Side-chain swaps in a minibinder against CheW

The target is the purine-binding chemotaxis protein CheW from Bacillaceae.

Target sequence: MEQNIKCVVIKLHNEQFGIDIHQVRSIERLQSITVIPQTPSYVKGIVNLRGNVIPVIDLCQRLSMESSSYTDQTRLVVVTVKEIDVGLIVDAANEVMDISREQIQPTPTITQDKKINFLYGIAKLENQILILLDVEKLLSNDDVIHLEQLKELKENLGEGDEL

Starting binder sequence: GIIERVGKFLVQIDIDKGKADFHPLNIEENEEYKKAQKEIEKEIREKIKEIKKENLSDDEKYDKIMDFAEKKMKENPVLKKFYNQ

Structure prediction before any mutation:
Amino acid sequence: MEQNIKCVVIKLHNEQFGIDIHQVRSIERLQSITVIPQTPSYVKGIVNLRGNVIPVIDLCQRLSMESSSYTDQTRLVVVTVKEIDVGLIVDAANEVMDISREQIQPTPTITQDKKINFLYGIAKLENQILILLDVEKLLSNDDVIHLEQLKELKENLGEGDEL
Amino acid sequence: GIIERVGKFLVQIDIDKGKADFHPLNIEENEEYKKAQKEIEKEIREKIKEIKKENLSDDEKYDKIMDFAEKKMKENPVLKKFYNQ
Repeated sequence: MEQNIKCVVIKLHNEQFGIDIHQVRSIERLQSITVIPQTPSYVKGIVNLRGNVIPVIDLCQRLSMESSSYTDQTRLVVVTVKEIDVGLIVDAANEVMDISREQIQPTPTITQDKKINFLYGIAKLENQILILLDVEKLLSNDDVIHLEQLKELKENLGEGDEL
Repeated sequence: GIIERVGKFLVQIDIDKGKADFHPLNIEENEEYKKAQKEIEKEIREKIKEIKKENLSDDEKYDKIMDFAEKKMKENPVLKKFYNQ
């Protein structure tokens, strides 16, 4: 009864993923991205959300999926990862679902030993499978440090050319 | 349907299903807040019934519903303190 997980359901291509709503700070329409050169390809740059500079990653590219074109359905899902806010670009985000613990199965043993460590589990629903992402595993500690440095650099440039 | 942030909530609206749900974002819950939330959700569901009858595009209908939801949150003495832009 108390073991339900409330998930924001996102879409990447034709697949649906869930993100625990407690990790979500907001869902925004995609805004103009300030591109920062010399970053990994999945790091698209930064956006300014109501005065807050947020680094942005393309979630398809982070998960080694084929890139998507951005559309009017594209959303920026802002999550907190290791105490920083990061925007995840997703193809759509239109639903919140309650998932019971009984519906959640662990990832297969082979994936737990290997490179697919972004998953929290797999939810079997009546009509679909929902892949549950662990957003804390999307970024390493080094990634977080680098993204924070990019955020700080752009904020300083916006306030004056101190670098 | 759509889901958008309004204050410290994600507001989920589905006009075809008549759905209106608020999902709190990192808020300490209590019974007063939950009661106010349910009251506003009910008002929004009634507004959905009215808007379905209007000769408007889907985008225009969702915009009106979201504006109504934000207005109700701002007017509610319990929920307005969670409105954050």

None of these binders has been made or tested, and all structures and binding effects are computed predictions.

Entry for the I3V design. Predicted verdict: a greatly improved binder. On the binder's first strand, I3 lies against target I27 and N94. V3 keeps target I27, trades N94 for A93, E95 and V96, and forms a backbone hydrogen bond with target A93. Nearby, binder E4 gains a salt bridge to target R75 and binder R5 a hydrogen bond to target S26, while binder L10 leaves S26. Valine's shape may let the strand settle better against the target. This becomes the parent sequence.

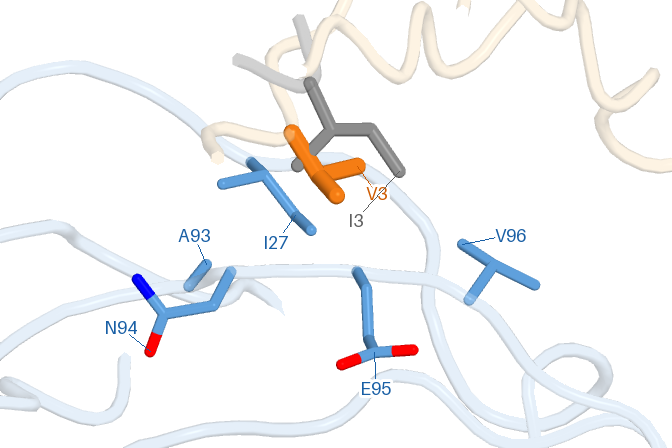
I3V beside target I27, A93, N94, E95 and V96, with the old side chain gray, the new one orange and target residues blue. The close-ups each come from a single predicted structure, whose polar contacts are dashed; a bond that most other predictions lack is treated as absent in the text.

Once I2E/E4K/D59F is introduced, the predicted interaction weakens sharply. The binder shifts, position 2 loses its backbone hydrogen bond to target N94, and position 4 loses its salt bridges to target R29 and R75. F59, on the binder's second helix, finds no stable partner. A lysine facing arginines is a plausible cause, although the swaps cannot be separated. The parent sequence stays.

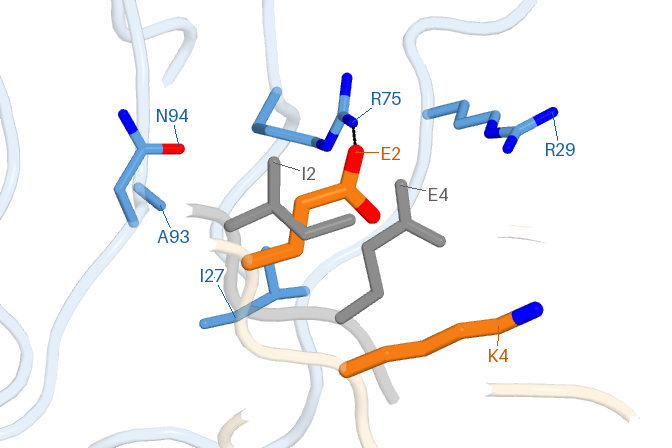
E4K and I2E with target I27, R29, R75, A93 and N94.

With E29Q/N30T/K71E, the binder is predicted to hold the target about as firmly. Its loop positions 29 and 30 and helix position 71 make no lasting target contact before or after, which fits the result. The swaps are not kept.

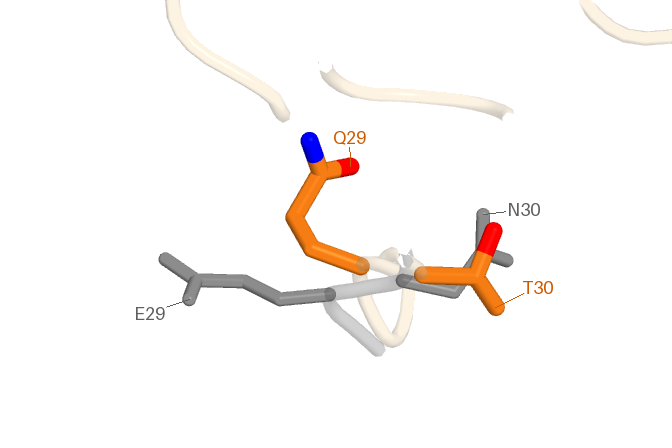
E29Q and N30T, with no target residue near enough to draw.

Predicted binding with G1S worsens. The binder's first residue keeps its backbone hydrogen bond to target N94, and serine adds a bond to the backbone of N94. Elsewhere, binder Q12 comes away from target V96. That loss might outweigh the new bond, but the contacts give no clear explanation. Glycine stays.

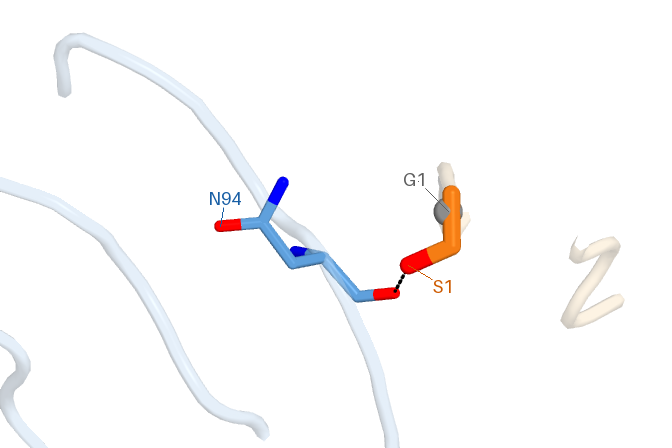
G1S beside target N94.

Annotation for H23A: predicted to reduce affinity. H23, on the binder's third strand, rests on target I21 and V96, whereas alanine only grazes these and target K6. A methyl group is probably too small to cover the hydrophobic surface under the ring. Histidine stays.

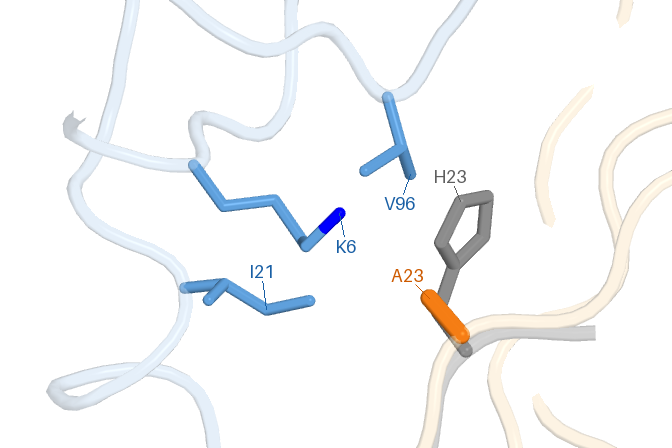
H23A with target K6, I21 and V96.

Entry for the D59K/D63M/Q85E design. Predicted verdict: a roughly equivalent binder. Binder D59 sits near the like charge of target D72, and lysine turns this into a salt bridge. On the same helix, however, M63 gives up the salt bridge that D63 makes with target R29. Binder position 85 has no steady contact either way. The gain and loss may cancel, and the parent sequence stays.

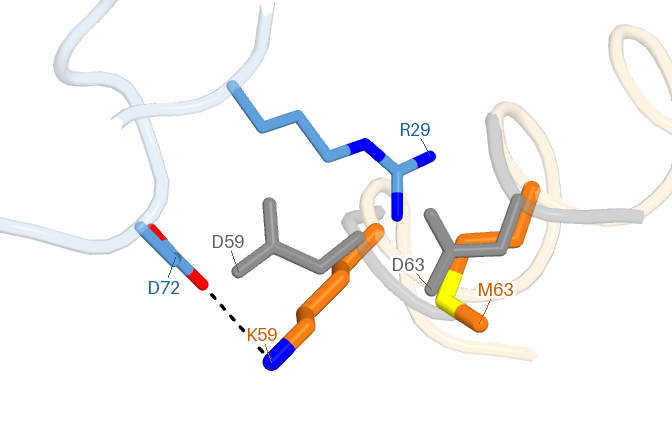
D59K and D63M with target R29 and D72.

Once E4P/L10A/D59T/D63Q is introduced, the modelled interaction weakens greatly. The binder cannot be placed reliably, so only the old contacts offer clues. The swaps remove the acids that pair with target R29 and R75 and shorten the leucine that meets target I21 and I27. Proline may also distort the first strand. No single swap can be blamed, and none is kept.

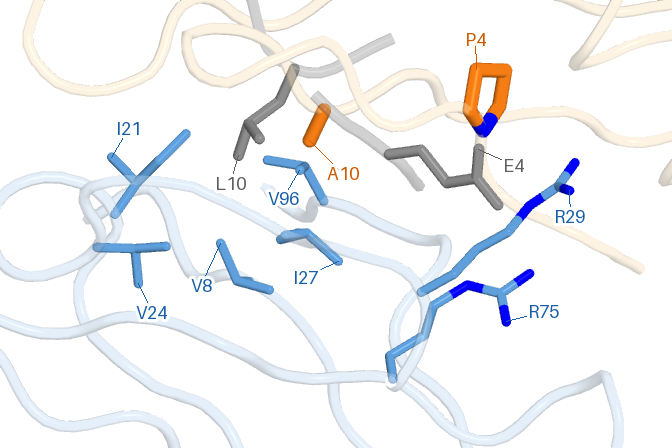
L10A and E4P with target V8, I21, V24, I27, R29, R75 and V96.

With L10V, the binder is expected to hold the target less firmly. From the binder's second strand, L10 spans target I21 and I27, but valine reaches only I27. Binder V3 also loses contact with target V96. This hydrophobic patch seems to need leucine's longer reach, and L10 stays.

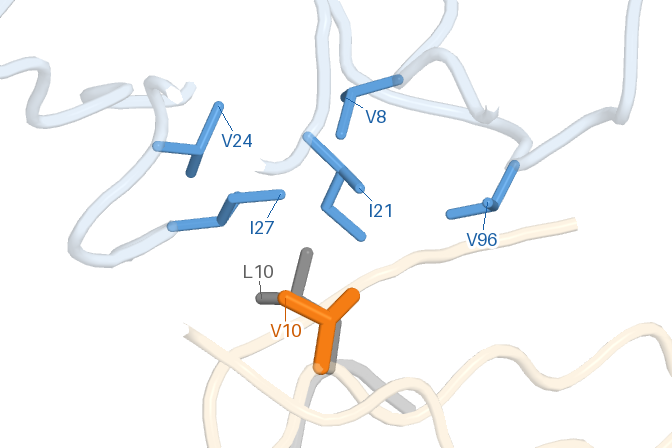
L10V with target V8, I21, V24, I27 and V96.

Computed binding with K8G/N26H/K71E holds about level. In a binder loop, N26 only brushes target R25, while H26 lies against it and hydrogen bonds to it. Binder positions 8 and 71 remain without stable partners, and binder R5 loses its hydrogen bond to target S26. The added contacts bring no net benefit in this combination, which is set aside.

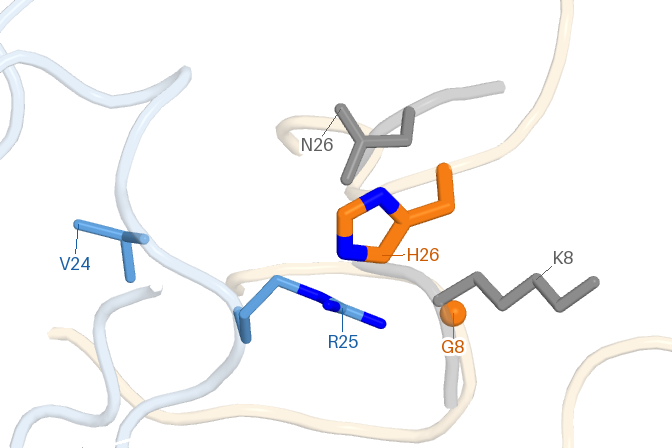
N26H and K8G with target V24 and R25.

Annotation for R5E: strongly affinity-reducing in the prediction. Binder R5 forms a salt bridge with target E28, hydrogen bonds to target S26 and pairs backbones with target I27, although it also sits near target R50. Glutamate loses the bridge and the bond to S26, and places a negative charge beside E28. Binder V3 also leaves target I27. Complementing E28 appears to matter more than avoiding the like charge of R50. Arginine stays.

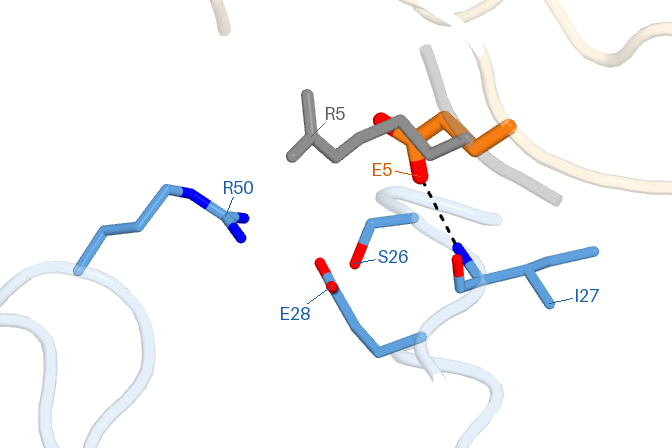
R5E with target S26, I27, E28 and R50.

Entry for the V3L/D59N/L79M design. Predicted verdict: about equivalent. Binder L3 keeps valine's contacts and adds target N94. Binder N59 replaces a like-charge approach to target D72 with hydrogen bonds to target D72 and Q73, while position 79, on the third helix, has no steady contact. Binder Q12 slips off target V96, perhaps offsetting these gains. Leucine looks tolerated at position 3, but the parent sequence stays.

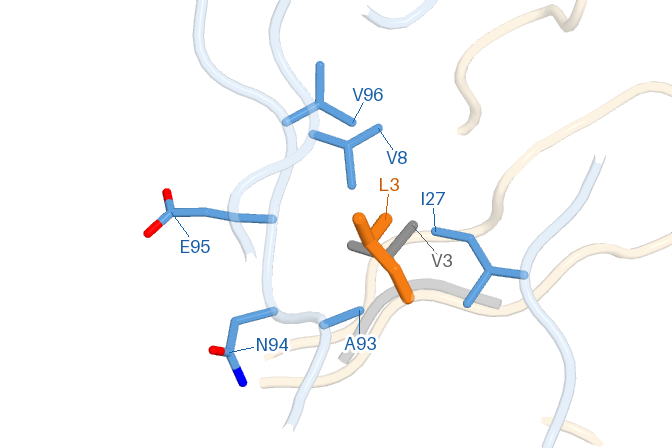
V3L with target V8, I27, A93, N94, E95 and V96.

Once V3N is introduced, the predicted interaction weakens drastically, and no dependable bound arrangement emerges. Binder V3 sits among target I27, A93, E95 and V96, a largely nonpolar setting. An amide buried there would probably shed water without finding enough replacement hydrogen bonds. The swap is dropped.

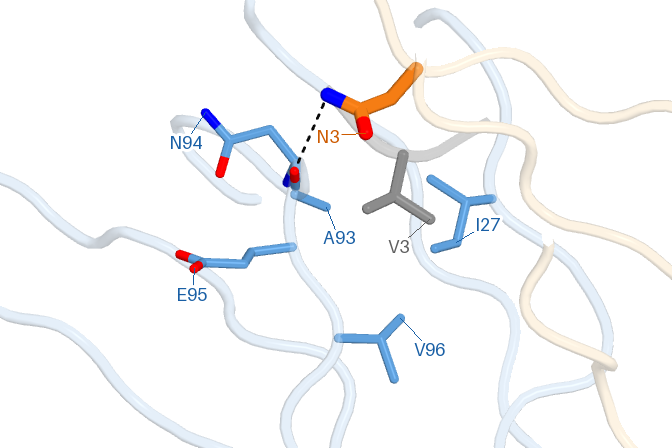
V3N with target I27, A93, N94, E95 and V96.

With V3L/R5K/L10V/L25P, the binder is predicted to hold the target far less firmly. Its placement is too uncertain for the new contacts to be read. Leucine at binder position 3 is tolerated in an earlier combination, whereas L10V is harmful on its own. Lysine keeps the charge of binder R5 but may not reproduce its bonds to target S26 and E28, and proline could reshape the binder loop where L25 skims target V24 and R25. The loss cannot be assigned to one swap, and the parent sequence stays.

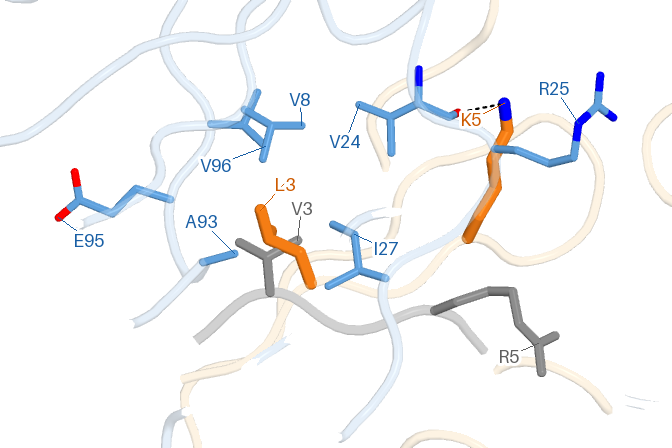
V3L and R5K with target V8, V24, R25, I27, A93, E95 and V96.

Modelled binding with V3Y worsens. Tyrosine still touches target I27 and V96, but its backbone now pairs with target I27 instead of A93, and the binder shifts. Binder G1 moves from target N94 to R75, and binder E4 loses its salt bridge to target R29. The ring is likely too bulky for the original arrangement. Valine stays.

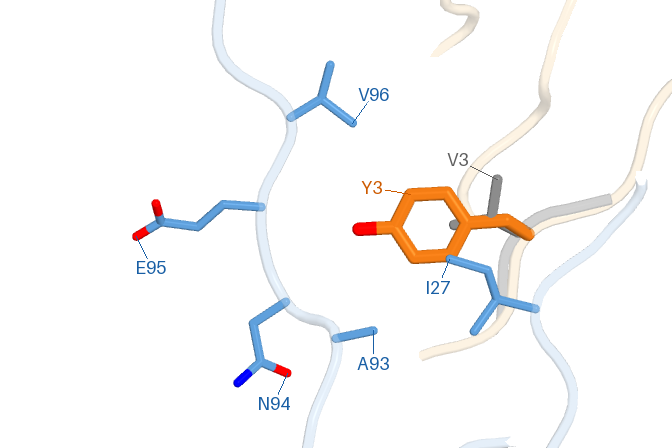
V3Y beside target I27, A93, N94, E95 and V96, with the old binder overlaid on the new pose.

Annotation for I2V/N26H/D59S/L79M: predicted to enhance affinity. Binder position 26 goes from brushing target R25 to resting on target H22 and R25 and hydrogen bonding to the backbone of target V24. Binder S59 hydrogen bonds to target D72, where aspartate offered a like charge. Binder V2 loses the backbone bond to target N94, and M79 has no lasting contact. Positions 26 and 59 are plausible contributors, but neither is isolated, and both N26H and removal of the charge at 59 also occur in designs with no gain. This becomes the parent sequence.

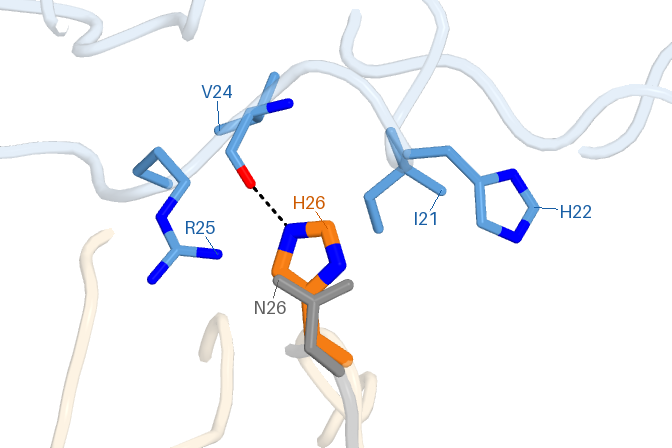
N26H with target I21, H22, V24 and R25.

Entry for the V2T/V3L/D67Y design. Predicted verdict: an improved binder. Where V2 only skims the target, binder T2 restores backbone pairing with target N94. Binder L3 keeps valine's contacts and adds packing with target N94 and a backbone hydrogen bond to target R75. Binder helix position 67 has no stable partner before or after. Binder Q12 gains a bond to the backbone of target V96, binder L25 takes over from L10 at target I21, and binder R5 loses its bond to target S26. A better-seated first strand may explain the gain, though no swap can take sole credit. All three are kept.

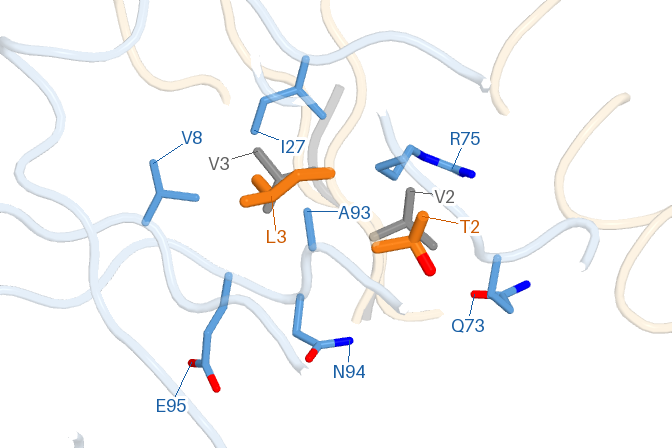
V3L and V2T with target V8, I27, Q73, R75, A93, N94 and E95.

This last design is the best overall and is predicted to bind far better than the start, from which it differs by I2T/I3L/N26H/D59S/D67Y/L79M.

Final binder sequence: GTLERVGKFLVQIDIDKGKADFHPLHIEENEEYKKAQKEIEKEIREKIKEIKKENLSDSEKYDKIMYFAEKKMKENPVMKKFYNQ

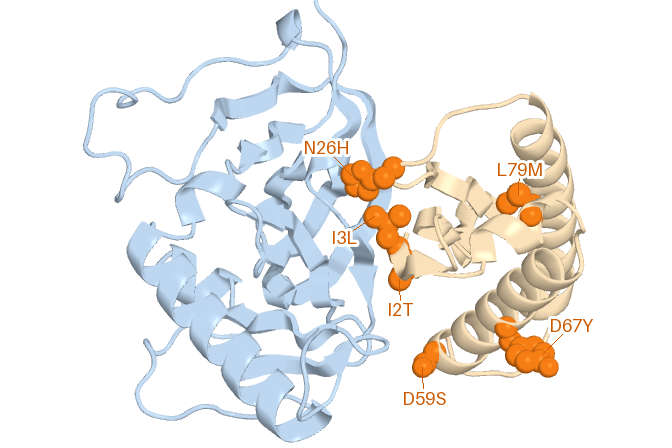
The whole final complex, with the target pale blue, the binder pale orange and side chains that differ from the start as orange spheres.

The predictions favor a binder whose first strand pairs backbones with target I27, A93 and N94. They favor valine or leucine at binder position 3, against target I27 and V96, followed by an acid at 4 for target R29 and R75 and arginine at 5 for target E28. Glycine fares better than serine at position 1. Binder L10 and H23 supply the bulk to cover the hydrophobic surface around target I21, I27 and V96. With less certainty, since the evidence comes from combined swaps, the predictions also favor threonine at 2, histidine at 26, a small neutral hydrogen-bonding residue at 59 facing target D72, and an acid at 63 facing target R29. They disfavor a polar amide or a large aromatic ring at 3, shorter side chains at 10 and 23, and charge reversal at 5 and probably at 4.